Target, an HTH cro/C1-type domain-containing protein from Erysipelotrichales (possibly one domain of it): MYLQKNFNYLKKKNNLTYRDIRSFLKCGTETINIVSNGDQNNVRIEIVVKLAELLNVSLDELVKIDLENLEKNT

Starting binder, a 116-residue nanobody (VHH): QVQLQESGGGLVQPGGSLRLSCAASGDISSFHIMGWYRQSPGKQRELVATIISNRVINHVYSVKGRFTISRENAKNAWYLQMNSLKPEDTGVYYCHAVNDNDVESWGQGTQVTVSS

A model of the two together, with the target as the first chain:
Amino acid sequence: MYLQKNFNYLKKKNNLTYRDIRSFLKCGTETINIVSNGDQNNVRIEIVVKLAELLNVSLDELVKIDLENLEKNT
Amino acid sequence: QVQLQESGGGLVQPGGSLRLSCAASGDISSFHIMGWYRQSPGKQRELVATIISNRVINHVYSVKGRFTISRENAKNAWYLQMNSLKPEDTGVYYCHAVNDNDVESWGQGTQVTVSS
């Protein structure tokens, strides 16, 4: 599963801050810490859906595809 | 608290264009987030386009470059240009903002109907 890797990659690529993401998701820092550094299996599905929306990718791309590796090979 | 009012919705044929406007009752130059959502019948409200931290985040992905968000600070407004409209774009469109203090505001919604 690539949710955490893709989150950190896409956040940097899009120049988003943690505040930007918290404000968009309407969540606290604990939620963001779980996605960024914690156990990605503990992220609520509603957060994953909102992240896919914010980061402008499909759920399949966000979770199942190593987006940084894919971009390097194209 | 800032009040938001949408305008520009209506009935349009497939392939047509509409421009939605969101007018804010206050200064938008320091807003953290400005955006557009839509809600189609039987579906949850979804993000269409957004500007975050004065950066235009890519917003056309819901529509493959058919929709464009823009802002006009001097008029305290932001816009959604919708081109090549399809029946699937039918829904209620809401403008959305988060100010510098993370206070959220929503408009009342404007109906967009794309019908042959």

The site lay on the target's helical residues N14, R19, D20, S23, F24 and E53–L55 and its loop residues N15, L16, K26–G28 and N56. Numbering is sequential along each chain, with no antibody scheme applied. All structures and effects were computed, and none was measured. Each mutant was built on, and compared with, the baseline, meaning the best design up to that point.

With R55→K/N99→K/D100→N, the binder was predicted to grip the target far more loosely than the starting design. R55 in CDR2 had formed a salt bridge with target D20 and a hydrogen bond to the target N15 backbone. In CDR3, N99 had grazed target R19, and D100 had bonded to it through a backbone hydrogen bond. No reliable pose emerged. Lysine keeps the charge but may not span both of arginine's partners.

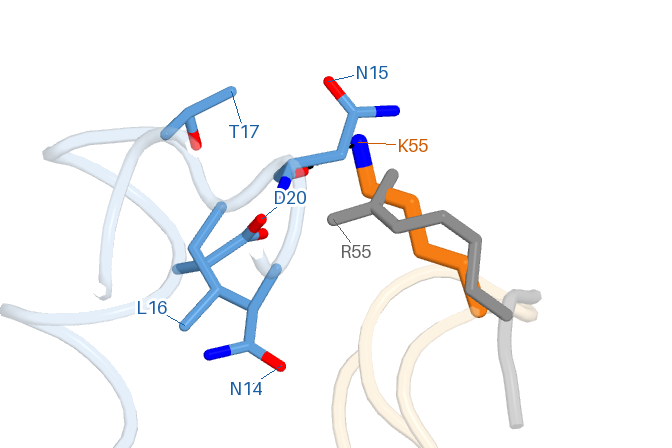
R55→K near target N15 and D20, with the old side chain gray, the new one orange and target residues blue. Only one of the repeated predictions is pictured each time, with dashes for its possible hydrogen bonds; the description keeps to bonds found in a majority of the models.

The predicted effect of I52→R/N99→Y on target engagement was a large reduction. I52 in CDR2 had packed against target D20. Arginine might have paired with that aspartate, but the mutant could not be placed with confidence, and crowding by either larger side chain is possible.

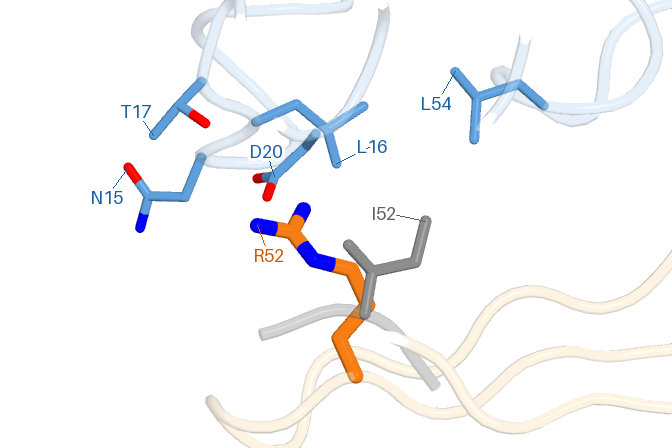
I52→R laid onto the baseline pose, near target L16, D20 and L54.

I52→M/R55→K/D100→G was classed as strongly affinity-reducing in the prediction, and its pose was uncertain. It altered two of the binder's contacts with target D20, replacing branched isoleucine with flexible methionine and again removing the arginine. Glycine may also have loosened CDR3 beside target R19.

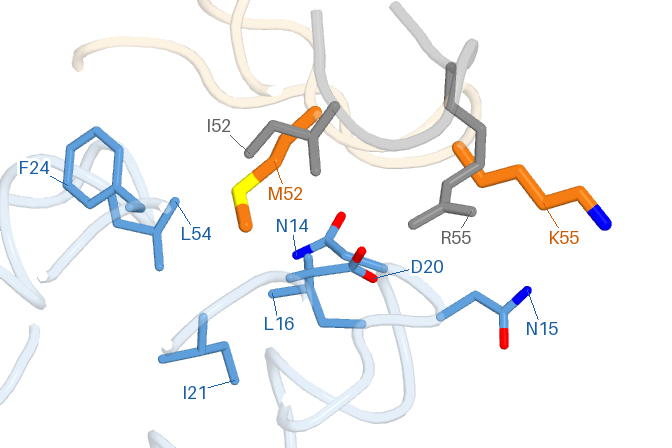
I52→M/R55→K near target N15, D20, I21 and F24.

Once H32→Q/I57→W/D100→Q was made, the modelled grip became much weaker. H32 in CDR1 had packed on target R19 and hydrogen-bonded to target D20 and S23, while I57 in CDR2 only brushed target N14, L16 and L54. Glutamine can hydrogen-bond but lacks histidine's flat ring. Without a dependable pose, that loss could not be separated from the other changes.

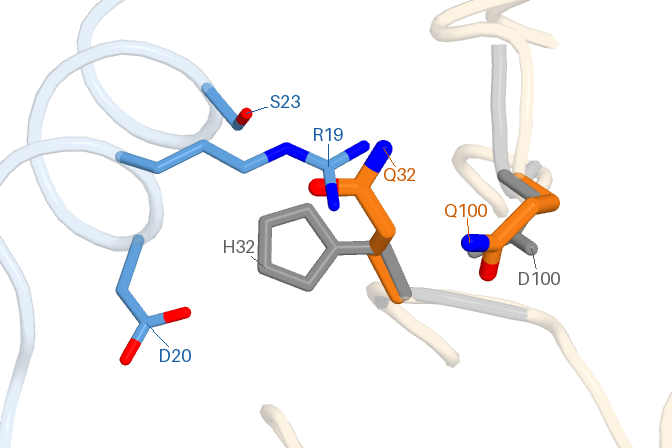
H32→Q/D100→Q laid onto the baseline pose, near target R19, D20 and S23.

For R55→N/N58→S/D100→Q, computed engagement fell below the baseline, and no binding mode was well supported. N58 in CDR2 had made only marginal contact with target N56. The more obvious chemical cost was at binder position 55, where a short, neutral asparagine cannot form the salt bridge to target D20.

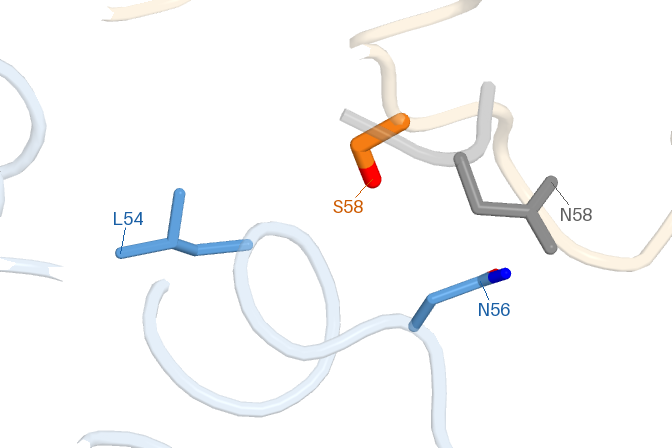
N58→S laid onto the baseline pose, near target L54 and N56.

R55→K/N58→D/D102→N came out as affinity-reducing in the model, again with an unresolved pose. D102 in CDR3 had formed a salt bridge with target R19 and a hydrogen bond with target S23. Asparagine removed that charge, but the mutant also lacked R55 and added an acid near the target's L54 region, so the cause remained open.

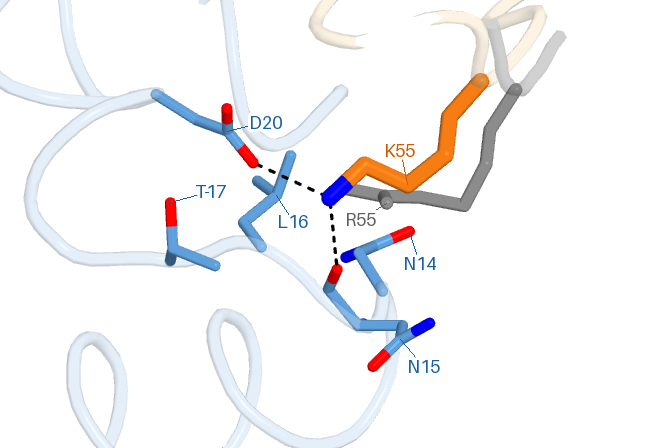
R55→K near target N14, N15, L16 and D20.

With V56→Y/N58→V/V98→M, the binder was expected to hold the target more tightly, and this mutant became the baseline. V56 in CDR2 and V98 in CDR3 had made no steady contact. Y56 now packed on target N14, L16 and L54 and hydrogen-bonded to the target's L54 backbone and N56. V58 packed on target L54, and M98 reached target S23 and K26.

Elsewhere, binder T50 and I52 gained packing on target F24, and D102 gained a salt bridge to target R22. Binder I33 lost target F24, and framework L47 lost target E53. Covering more nonpolar surface probably outweighed these losses, although no single mutation could be credited.

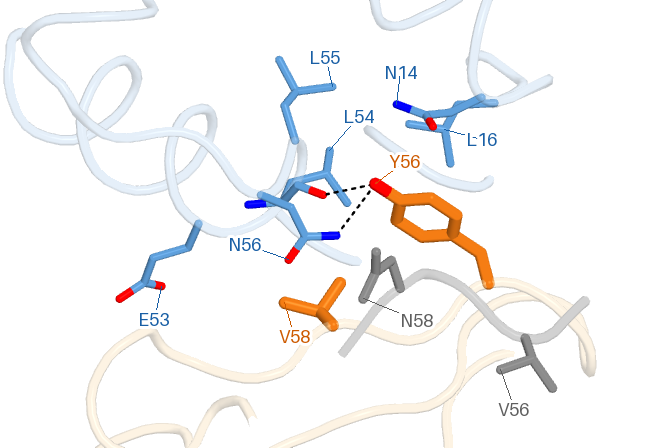
V56→Y/N58→V near target N14, L16, L54 and N56.

Predicted engagement dropped sharply with I52→E/S53→L/Y56→W, which had no trustworthy pose. I52 had packed on target D20 and F24, and neighbouring S53 lightly touched that same aspartate. Glutamate would put like charges together, while tryptophan is bulkier than Y56 and lacks its hydroxyl.

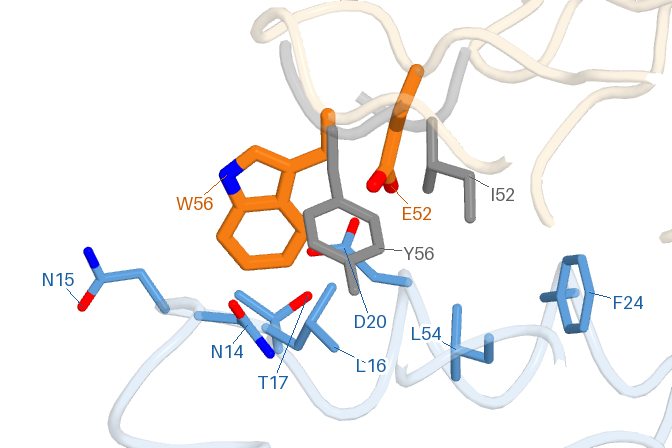
I52→E/Y56→W laid onto the baseline pose, near target L16, D20, F24 and L54.

I57→L/D102→R was classed as affinity-enhancing in the prediction and was carried forward. Binder position 102 gave up its salt bridges with target R19 and R22, and the arginine instead packed on target K26 and C27 and hydrogen-bonded to their backbones. Its long side chain and hydrogen-bond donors plausibly suit the carbonyls of that loop.

Where I57 had grazed target N56, L57 made a backbone hydrogen bond to it, as did binder H59. H32 gained a hydrogen bond to target R19, and D100 lost its own. The two mutations were not tested separately, but an acid at 102 was evidently dispensable in this setting.

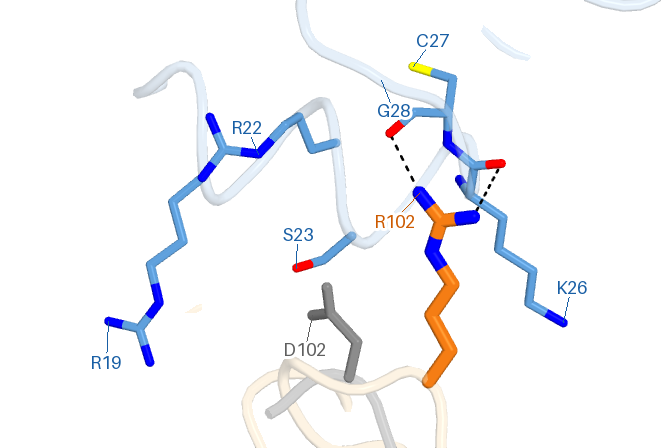
D102→R near target R19, R22, K26 and C27.

After I52→H/R55→K/H59→N, the predicted grip was far looser than the baseline's, and the model settled on no pose. Histidine put a polar ring where I52 had packed on target D20 and F24, and lysine again replaced the arginine linking target N15 and D20. H59 in CDR2 had made a backbone bond to target N56, which asparagine could in principle keep.

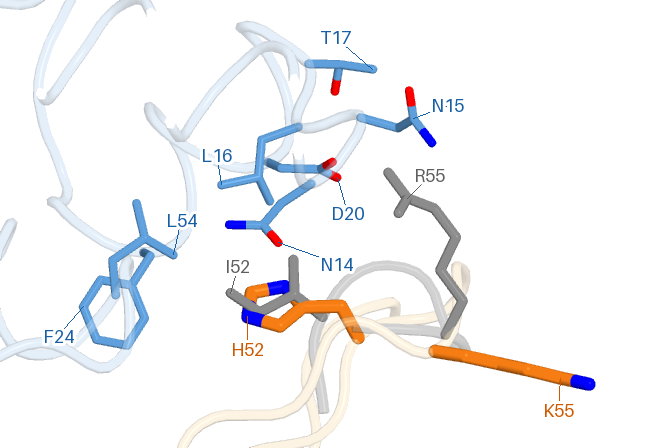
I52→H/R55→K laid onto the baseline pose, near target N15, D20 and F24.

The modelled effect of I52→H/Y56→L/L57→Y was a steep loss of engagement, with no reliable placement. Leucine at 56 stays nonpolar but cannot supply tyrosine's side-chain hydrogen bonding near target L54 and N56. The mutant also changed the packing at 52 and added bulk at 57, where the contact with target N56 had been a backbone bond.

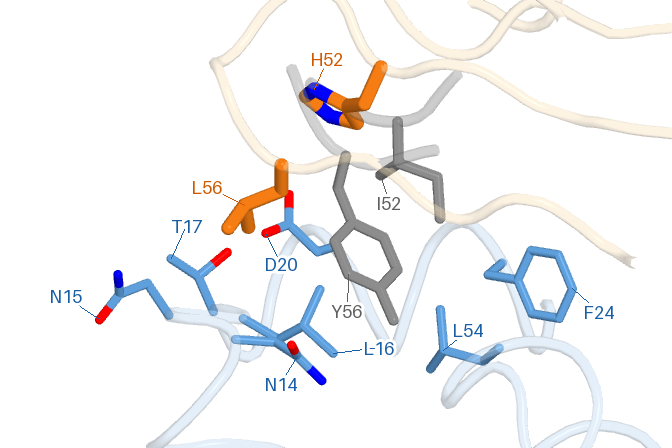
I52→H/Y56→L laid onto the baseline pose, near target L16, D20, F24 and L54.

R55→Y/E104→K was predicted to be strongly affinity-reducing, and its pose was left in doubt. It removed the charge pairing of R55 with target D20 and that of E104, in CDR3, with target K26. A lysine at 104 would be expected to repel its former partner.

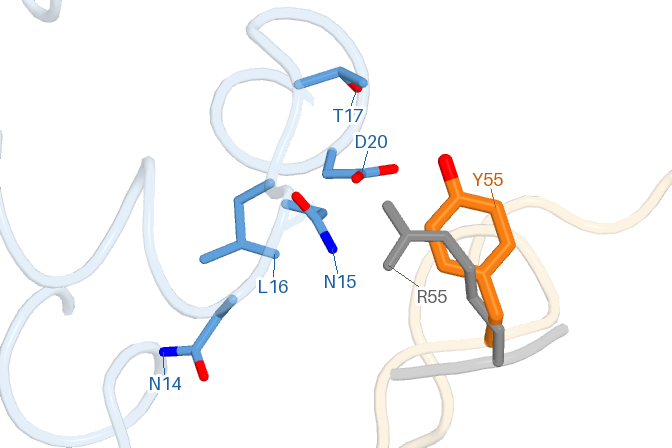
R55→Y laid onto the baseline pose, near target N15 and D20.

Once H32→Q/Y56→S/V58→Q was introduced, the binder was expected to hold on much more weakly. H32 had packed on and hydrogen-bonded to target R19 and D20, and V58 had rested on target F24 and L54. No confident structure was obtained. Serine is probably too short to cover the patch under Y56, and glutamine is polar for the surface under V58.

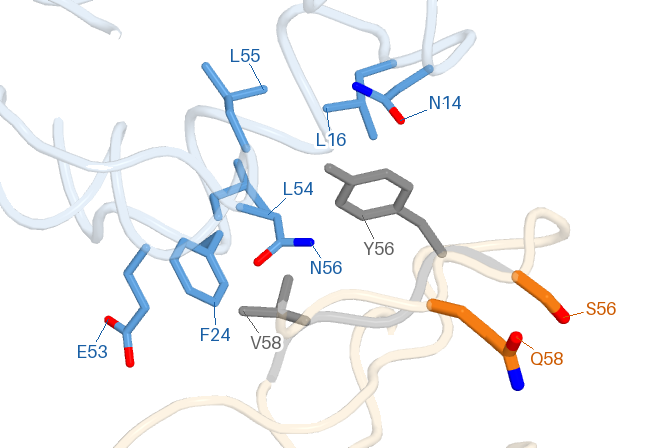
Y56→S/V58→Q near target L16, F24, L54 and N56.

With T50→N/R55→G/Y56→M, computed engagement was reduced. T50 in CDR2 had packed on target F24, which N50 hardly reached, and G55 kept none of the arginine's contacts. M56 still packed on target N14 and L16 but lost target L54 and N56. The backbone bonds from binder L57 and H59 to target N56 also went, and H32 exchanged its hydrogen bond to target R19 for one to S23. New contacts from binder Y37 to target K26 and from V58 to target E53 apparently did not compensate.

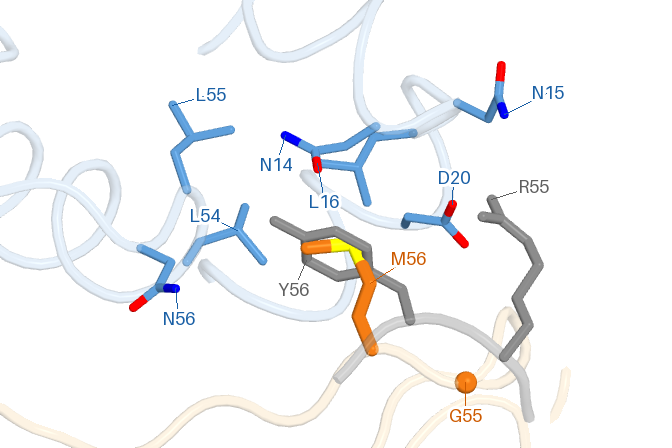
R55→G/Y56→M near target N15, L16, D20 and L54.

The prediction classed I33→Y/Y56→F/V58→E as strongly affinity-reducing and gave no dependable pose. I33 in CDR1 had packed on target S23, where tyrosine may be too large. F56 kept the ring without the hydroxyl, and E58 brought a charge to nonpolar target F24 and L54, near acidic E53. The hydroxyl's own contribution was therefore not isolated.

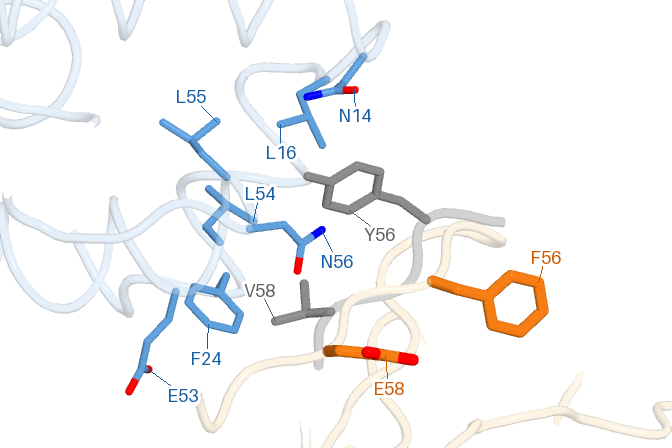
Y56→F/V58→E laid onto the baseline pose, near target F24, E53, L54 and N56.

With N54→G/H96→W/N101→D, the modelled grip tightened, and the mutant became the baseline. H96 in CDR3 had made no steady contact, whereas W96 packed on target K26, plausibly because a broad indole ring suits a lysine's hydrocarbon stretch. Framework Y37 gained a hydrogen bond to the same lysine. Binder T50 lost target F24, and L57 and H59 lost their backbone bonds to target N56. Binder positions 54 (CDR2) and 101 (CDR3) had no steady contact before or after, so the contacts did not explain any part they played.

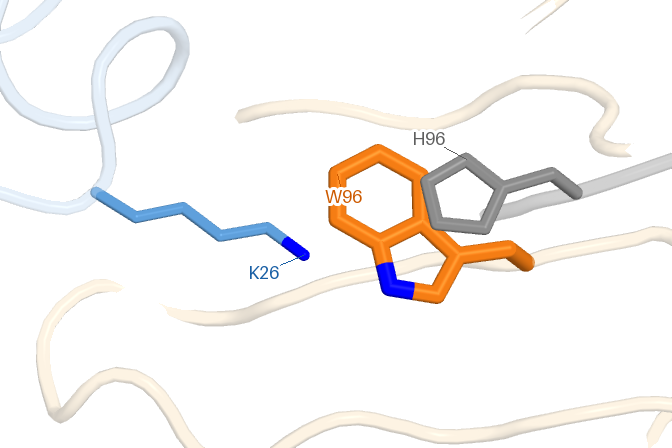
H96→W beside target K26.

The best design overall carried N54→G/V56→Y/I57→L/N58→V/H96→W/V98→M/N101→D/D102→R. It had a confidently modelled interface and was predicted to bind far better than the starting nanobody.

Final sequence: QVQLQESGGGLVQPGGSLRLSCAASGDISSFHIMGWYRQSPGKQRELVATIISGRYLVHVYSVKGRFTISRENAKNAWYLQMNSLKPEDTGVYYCWAMNDDRVESWGQGTQVTVSS

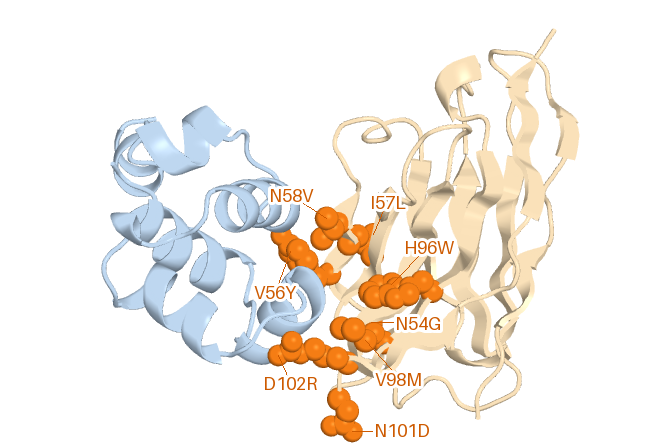
The whole final complex, with the target pale blue, the binder pale orange and side chains that differ from the start as orange spheres.

Taken together, the predictions favored a polar anchor around target N15, R19 and D20. Binder R55 linked the target's N15 backbone to D20, H32 hydrogen-bonded to target R19 and D20, and D100 formed a salt bridge with target R19 in the final model. Beside these, they favored branched nonpolar side chains at binder 33, 47, 52 and 58 around target F24, and a tyrosine at 56 that covered target N14, L16 and L54 while bonding to the L54 backbone. Around target K26, they favored packing from binder W96 and M98, a hydrogen bond from Y37, an acid at 104 and an arginine at 102 reaching the target's K26–C27 backbone.

The predictions disfavored mutants that replaced R55, even with lysine, or that altered H32, I52, Y56 or D100. The same held for polar or charged residues in place of V58 and for charge reversal at 104. Every mutant combined several mutations, so these preferences are inferences, best supported at the repeatedly varied positions 52, 55 and 56. The favored route was to keep the contacts around target D20 and add packing from binder positions that had made little or none.